# Antibody Fv interface with UPF0235 protein OCH239_11785

The target is UPF0235 protein OCH239_11785, from Alphaproteobacteria.

Target sequence: MKPPDLSHLAQPGSTLSLRVTPRASRDAVEETAAGLKVRVTAPPEDGKANAAVQKLLAKALGIAKTRLTLIAGQTSRDKVFRID

Starting Fv, numbered sequentially along each chain: VH: QVQLQQSDAELVKPGASVKISCKASGYLFIYRSMHWVKQKPEQGLEWIGYINLGFGDAKYNEKFKGKATLTADKSSSTAYMQLNSLTSEDSAVYFCKMYVPNYWGQGTTLTVSS VL: DIVMTQSQKFMSTSLGNRVSVTCKASQNLNKYVAWFQQKPGQSPKTLIYSASKRHSGVPDRFTGSGSGTDFTLTINNVQSEDLAEYFCQQDYNMSQTFGGGTKLEIK

Modelled complex:
């Protein structure tokens, strides 16, 4: 199943807040009426969940993952990414 | 770009409540979080809490639990902070703030005076 | 709680000099630190995010460096408009913690 098309959110210079669940049963990106939810199978330790989130989010946005920078919330379920 | 416009300065008596607004211009309101910060004259910055503007839940600095209540209205793209049981210690400038530069509101001066 | 310490509360310098404002964190923050400038009577303005990334429109003479627990804002070729207070902030988690600030005076 393909991730949702989030290209409408891929504005350079903007930021996105996500709600993240690590150690999920599967990887998923969901656009809901309340915002973005991301589930990753990766564990939270050693930045593994954050790297998996970056990869999934970049694919959904239709951009290179090097354009996404985690700028806040390294250890929080709410995370903020900047789109370069 | 995002601009944050805060409500006007307030002069209130001890024991009252006040509700400060912060209107966000631009796109993507529900995909962001709003932080609130207190600054007393000649003092540093003190974090009050943040609200997730889409999911609506807030987290608070323990010092401000019971003092501050954070809410948001998606339809008007406006975040609110209510401050209760005001004392002279609450006299300060209060800022709303989003991440990414120049996303600070202009500040709302609150004066609590008998 | 993560504590951010700016040990230098006041600094004085001359036009054209180089100054460094330091900030120490109570734990490893990787690169999750921002720097703000606040001129008298104004709102804070972000200079640096992610320890070293300059916000658009910020002059090249402002640089951020450091990682882990020790962070530095360097102002090269100080200009008269740099009269301000400078704060660090942690972005490691969503609870924001600010340094106490460093006031820069220019003679």

None of these binders has been made or assayed, so every structure and binding effect here is a prediction.

## The first and second VH loops

The first candidate carries VH Y31→K, in CDR-H1, and it scores far below the starting design. The tyrosine packs against target L9, L16, G35 and L36 and hydrogen-bonds to target E31. Lysine forms a salt bridge with E31 and keeps the backbone hydrogen bond to target S17, but it loses L16 and G35. A charge pair seems a poor substitute for a broad ring in this leucine-rich patch. The starting design remains the current lead.

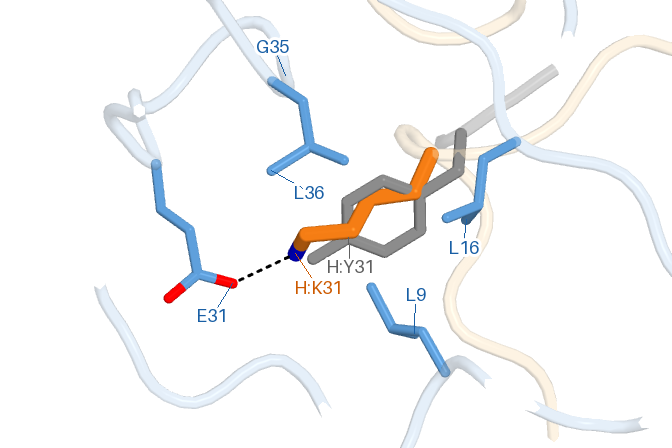
VH Y31→K beside target L9, L16, E31, G35 and L36, with the old side chain in gray, the new one in orange and target residues in blue. Each close-up shows one of several predicted models, with close polar atoms joined by dashes; only those that persist from model to model count as bonds in the text.

With VH D57→S, in CDR-H2, predicted binding is improved. The aspartate forms salt bridges with target R19 and R77, whereas serine hydrogen-bonds to target D78, and the pose shifts. VH I30 now packs on target A34 and G35, and VH F55 reaches target L36. In exchange, VH Y50 loses its hydrogen bond to D78, and VH Y99 leaves target A72 and V80. A neutral hydroxyl may suit the neighborhood of D78 better than another carboxylate, though the benefit could also come from the new pose as a whole. This candidate becomes the current lead.

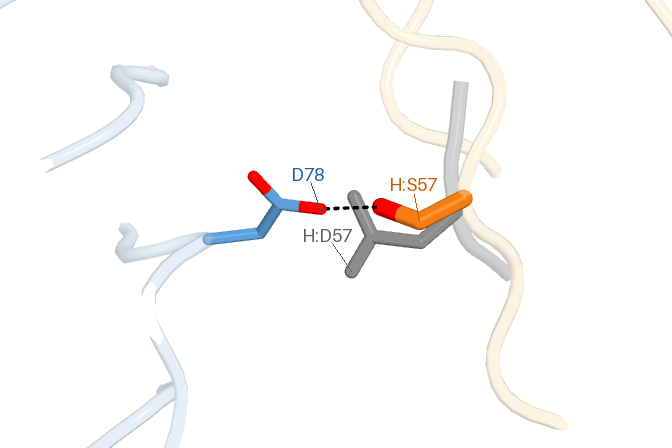
VH D57→S near target D78, with the old binder laid onto the new pose.

## VL and the target's C-terminal end

VL Y32→D/D91→N/Y92→F, spanning CDR-L1 and CDR-L3, gives a large predicted loss. In the current lead, VL Y32 packs on target R82 and D84 and hydrogen-bonds to D84. Aspartate replaces all this with a salt bridge to R82. VL N91 retains its backbone hydrogen bond to R82, while VL F92 loses its own and only grazes target I71. VH Y99 picks up I71 but drops a backbone hydrogen bond to target T15. Removing the ring at VL 32 is a plausible cause, although the three swaps cannot be separated.

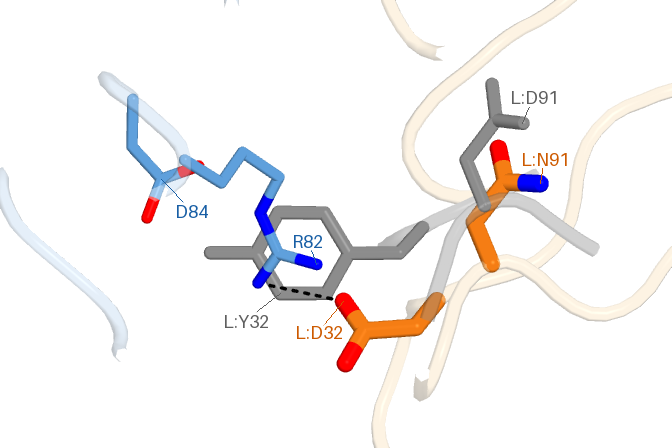
VL Y32→D/D91→N with target R82 and D84.

Next comes VL Y32→F/N93→R, in the same two loops, which ranks worse than the current lead. Phenylalanine preserves the packing on target R82 and D84 but has no hydroxyl to offer D84. VL 93 only brushes target I71, as either asparagine or arginine. Farther away, VH I30 and K74 lose target A34, and VH Y99 loses its backbone bond to target T15. The missing hydroxyl may matter, but the added arginine could share the blame.

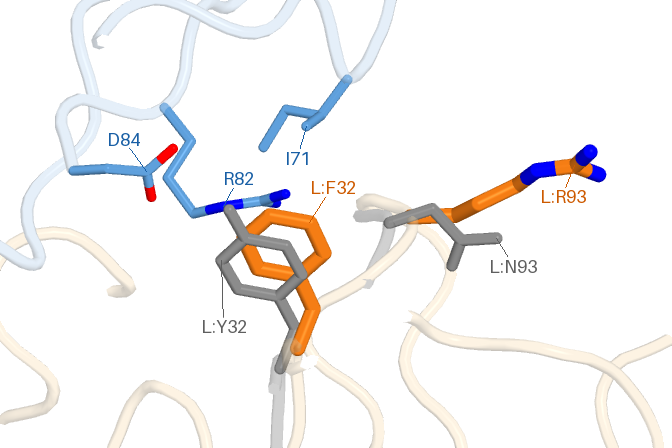
VL Y32→F/N93→R with target I71, R82 and D84.

## Around target A34 and G35

For VH G54→M/VH F55→Q/VL Y32→N, computed binding goes down sharply. In the current lead, CDR-H2 places VH G54 just within reach of target A34 and lays VH F55 across target R19, A34, G35, L36 and K37. The candidate removes that ring and the VL Y32 ring, and adds bulk where there was only glycine. Its placement on the target is too uncertain to read new contacts from, so the cause stays open.

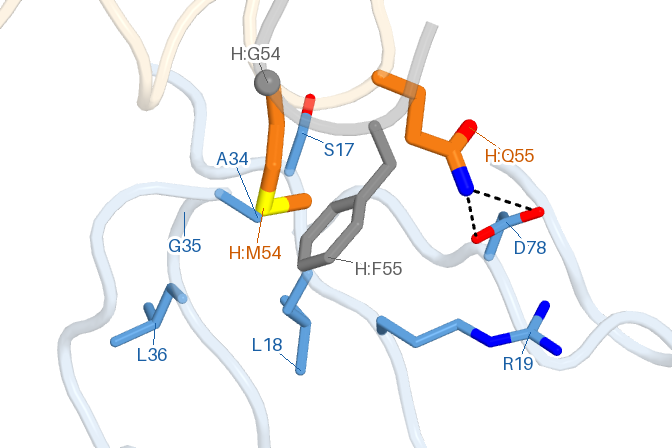
VH G54→M/F55→Q with target S17, L18, R19, A34, G35, L36 and D78.

VH I30→W, in CDR-H1, scores below the current lead. Isoleucine packs on target A34 and G35, while tryptophan keeps only G35. The larger side chain buys no extra contact, which suggests that this target loop has little use for a bulky indole.

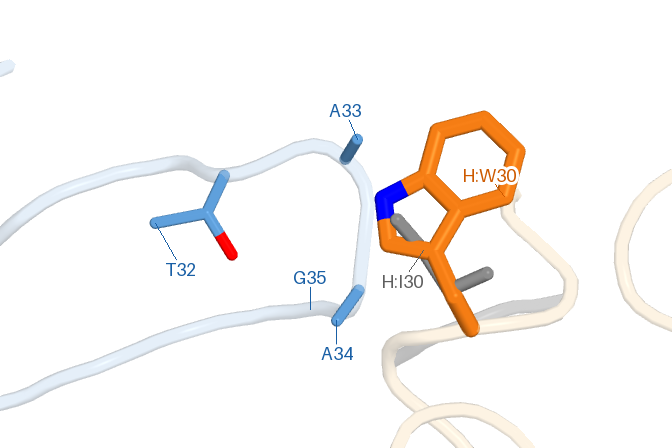
VH I30→W beside target T32, A33, A34 and G35.

The combination VH I30→T/VH R32→Y/VL Y92→I brings a predicted gain. VH T30 stays on target A34 and lets go of G35. At VH 32, also in CDR-H1, arginine's hydrogen bond to the backbone of target T15 gives way to tyrosine packing on T15 and L16. VH S33 gains a backbone hydrogen bond to target S17, and VH K74 leaves A34. VL I92 loses the backbone bond to target R82 and only skims R82 and I71. A closer fit of CDR-H1 along the target strand could explain the gain, but no swap is isolated. All three pass into the current lead.

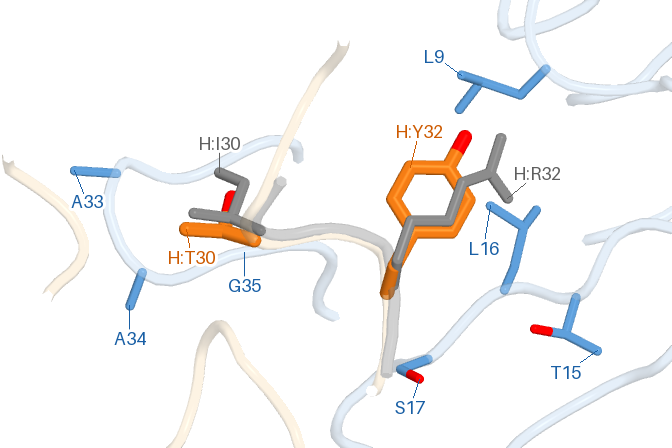
VH I30→T/R32→Y with target L9, T15, L16, S17, A33, A34 and G35.

## CDR-L1 and target R82

VL Y32→E ranks far worse than the current lead. Tyrosine packs on target R82 and hydrogen-bonds to target D84, whereas glutamate makes only a salt bridge with R82. VL D91 loses its backbone bond to R82. New contacts appear, with VL S50 hydrogen-bonding to R82 and VH V100 packing on target T15, but they do not compensate. Because this swap stands alone, it points directly to the value of the tyrosine. Its ring probably supports the arginine side chain while its hydroxyl serves D84, which a carboxylate would tend to repel.

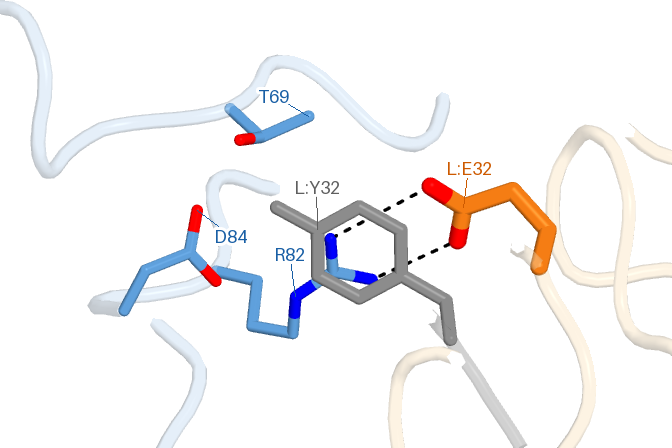
VL Y32→E with target T69, R82 and D84.

Under VH T30→S/VL Y32→G, predicted binding is greatly reduced. Serine lacks threonine's methyl group, and packing on target A34 fades to a light touch along A33 to G35. Glycine at VL 32 makes no lasting contact with the target. VL D91 gains a salt bridge with target R82 and VL M94 a backbone hydrogen bond with target I71, while VH S33 loses its backbone bond to target S17. The missing tyrosine is the likelier cause, given the glutamate result, though serine may contribute.

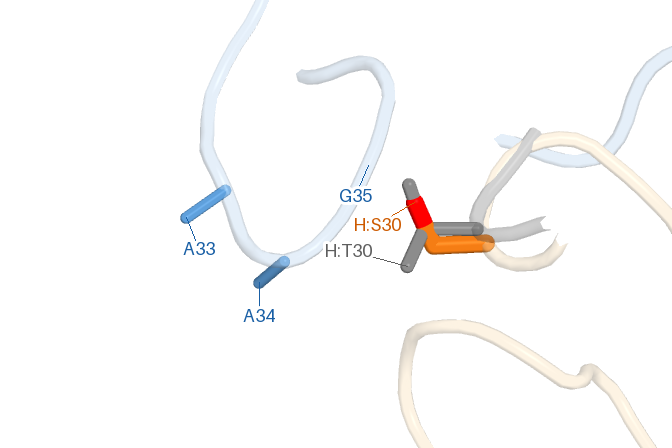
VH T30→S beside target A33, A34 and G35.

## The target's strands and the P12 loop

The candidate with VH N52→L/VL K53→R scores above the current lead. In CDR-H2, asparagine makes only glancing contact with target S17, L18 and D78, whereas leucine packs on S17, D78 and V80. In CDR-L2, lysine has no consistent partner, but arginine packs on target P12, and the framework residue VL Y49 gains a hydrogen bond to the P12 backbone. VH F55 adds target L18, and VH Y31 adds a backbone bond to S17. VH S33 loses its bonding to S17, and VH Y32 leaves target T15. Both swaps appear to fill underused parts of the interface, and either could be responsible. The current lead now carries both.

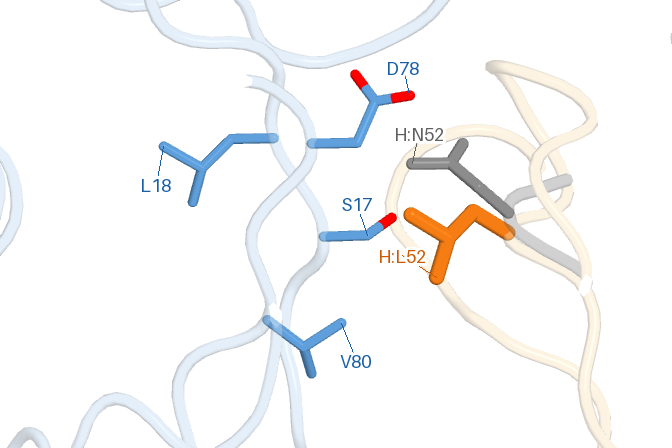
VH N52→L with target S17, L18, D78 and V80.

Computed binding goes down with VH Y31→I. Isoleucine keeps the backbone bonding to target S17 and the packing on L9, G35 and L36, and it adds L16. It gives up both packing and hydrogen bonding with target E31. Taken with the lysine result, this suggests that the site wants a nonpolar body and a polar tip together, as tyrosine provides.

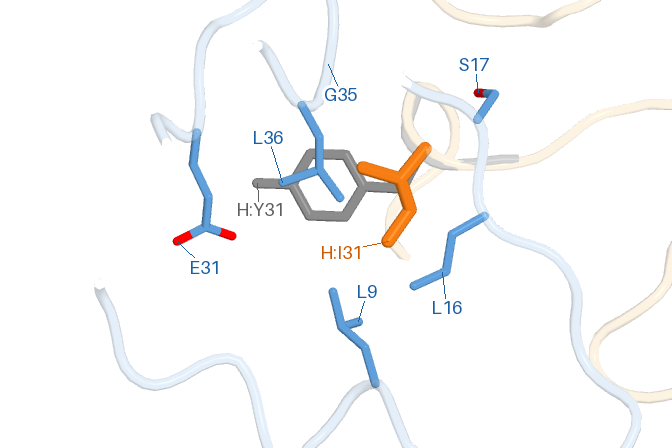
VH Y31→I with target L9, L16, S17, E31, G35 and L36.

## CDR-H1 and CDR-L3

VH T30→R/VH Y32→F/VL D91→W produces a large predicted loss. VH R30 extends the packing from target A34 to A33 and G35 and hydrogen-bonds to the backbone of target T32. VH F32 lies on target T15 instead of L16. VL W91 keeps the backbone bond to target R82 and adds packing there. Although the swapped residues gain contacts, VH L52 loses target D78, and VH Y99 in CDR-H3 loses target S14 and its backbone pairing with T15, touching I71 instead. The bulkier side chains may pull CDR-H3 away from that strand, but no single swap can be blamed.

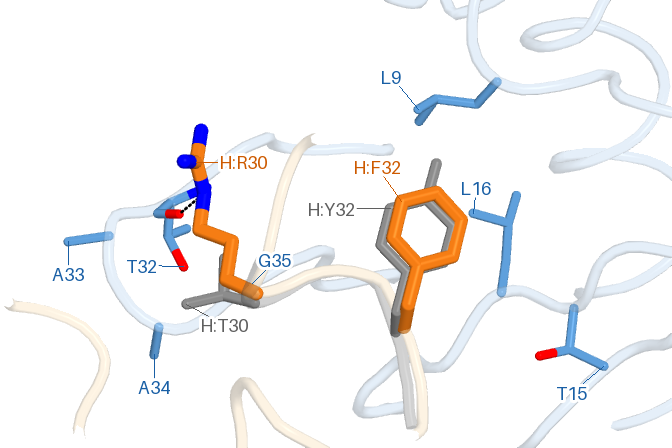
VH T30→R/Y32→F with target L9, T15, L16, T32, A33, A34 and G35.

With VH T30→I/VL D91→G/VL I92→Y, the candidate ranks far worse. The pose shifts, and VH I30 only grazes the loop where threonine packed on target A34. In the current lead, VL 91 and 92 both make backbone hydrogen bonds to target R82. Now G91 just brushes target A72 and G73, while Y92 pairs with the backbone of target G73 and Q74 and packs on Q74. VH Y31 trades packing on target E31 for L16, VH Y32 leaves L16, and VH S33 regains bonds to S17. VH I30 and VL Y92 were both present in earlier leads, which casts suspicion on the flexible glycine without proving it responsible.

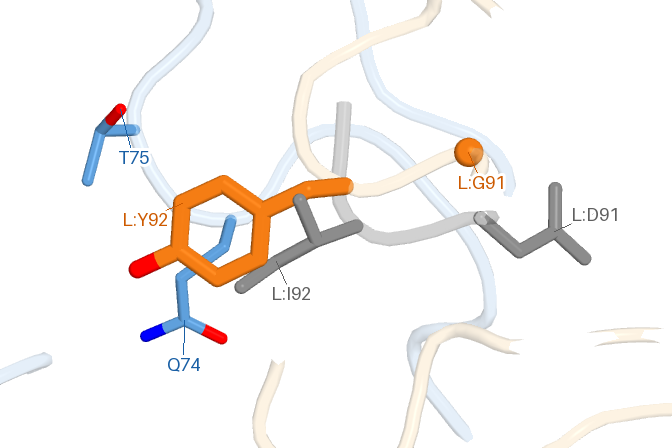
VL D91→G/I92→Y with target Q74 and T75, with the old binder laid onto the new pose.

Predicted binding is heavily reduced by VH Y31→L/VL M94→Q. Like isoleucine, leucine holds target L9, G35 and L36 and the backbone bonding to S17, but loses E31. Glutamine in CDR-L3 covers the same target I71, A72 and V80 as methionine, placing an amide on a nonpolar patch. VH Y32 regains target T15, while VH L52, Y99 and P101 lose target V80, S14 and G13, respectively. The drop exceeds that for isoleucine alone, which could reflect leucine's shape, glutamine's polarity or both.

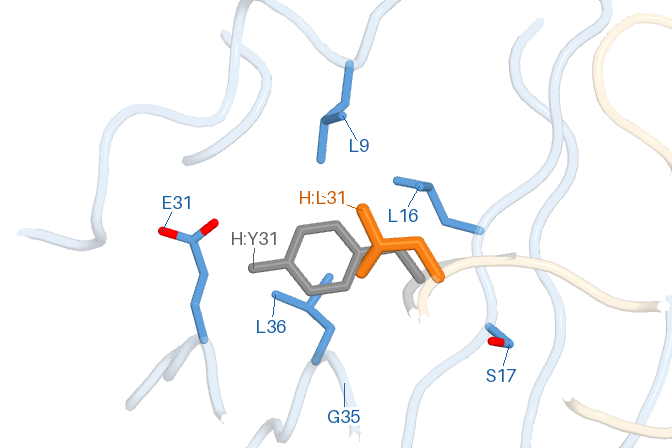
VH Y31→L with target L9, L16, S17, E31, G35 and L36.

## CDR-H2 and CDR-L1

VH S33→T/VH F55→L/VL Y32→Q scores far below the current lead. VH 33, in CDR-H1, remains a marginal contact with either side chain. VH L55 keeps target L18 and R19 and adds D78, but it does not reach A34, G35 and K37 as phenylalanine does. VL Q32 still packs on and hydrogen-bonds to target R82 but loses D84. VH T30, Y31 and L52 also lose packing on target A34, E31 and D78, respectively, while VH V100 gains S14. Removing two aromatic rings probably costs too much coverage, though their shares are unknown.

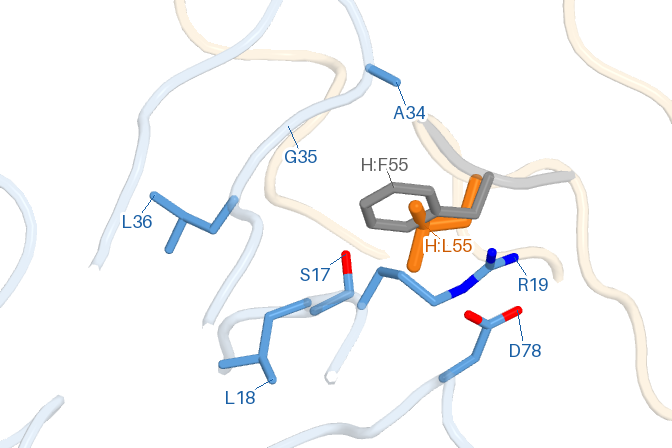
VH F55→L with target S17, L18, R19, A34, G35, L36 and D78.

## What the target asks of a binder

The best design overall carries VH I30→T/R32→Y/N52→L/D57→S and VL K53→R/Y92→I. Its predicted binding is much improved over the start, and its interface is modelled with confidence.

Best design: VH: QVQLQQSDAELVKPGASVKISCKASGYLFTYYSMHWVKQKPEQGLEWIGYILLGFGSAKYNEKFKGKATLTADKSSSTAYMQLNSLTSEDSAVYFCKMYVPNYWGQGTTLTVSS VL: DIVMTQSQKFMSTSLGNRVSVTCKASQNLNKYVAWFQQKPGQSPKTLIYSASRRHSGVPDRFTGSGSGTDFTLTINNVQSEDLAEYFCQQDINMSQTFGGGTKLEIK

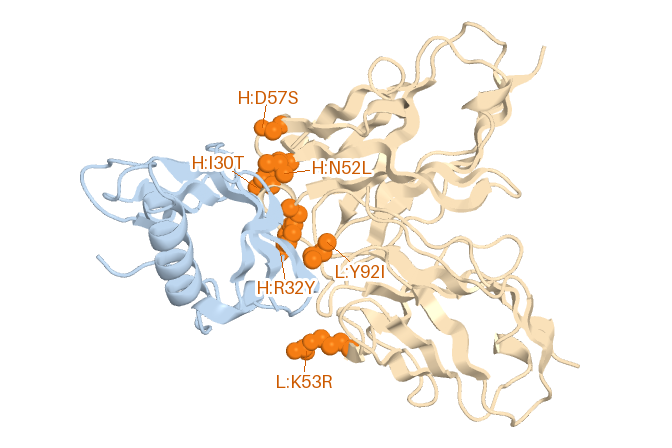
The whole final complex, with the target in pale blue, the binder in pale orange and the side chains that differ from the start as orange spheres.

The predictions most clearly favor tyrosine at VH 31 and VL 32. VH Y31 covers target L9, G35 and L36 while hydrogen-bonding to E31, and VL Y32 packs on and hydrogen-bonds to target R82 and D84. Every candidate that replaces either one ranks worse. They also favor a small, neutral hydroxyl at VH 57, facing target D78.

Other preferences rest on combined swaps and are less certain. They include an aromatic VH F55 spanning target L18 to R19 and the A34 loop, a nonpolar VH L52 against target V80, and a compact VH T30 beside target A34. VH Y32 on target L16, VL R53 on target P12 and VL M94 on target I71, A72 and V80 belong in this group too. The best design also has backbone hydrogen bonds from VH Y31 to target S17, from VH Y99 to target T15, and from VL D91 and I92 to target R82, which look worth preserving.

The predictions argue against trading the tyrosine at VH 31 or VL 32 for a salt bridge, and against bulky side chains at VH 30. They also suggest caution with changes that draw CDR-H3 off the target's T15 strand or CDR-L3 off R82, even when the new side chains make more contacts of their own.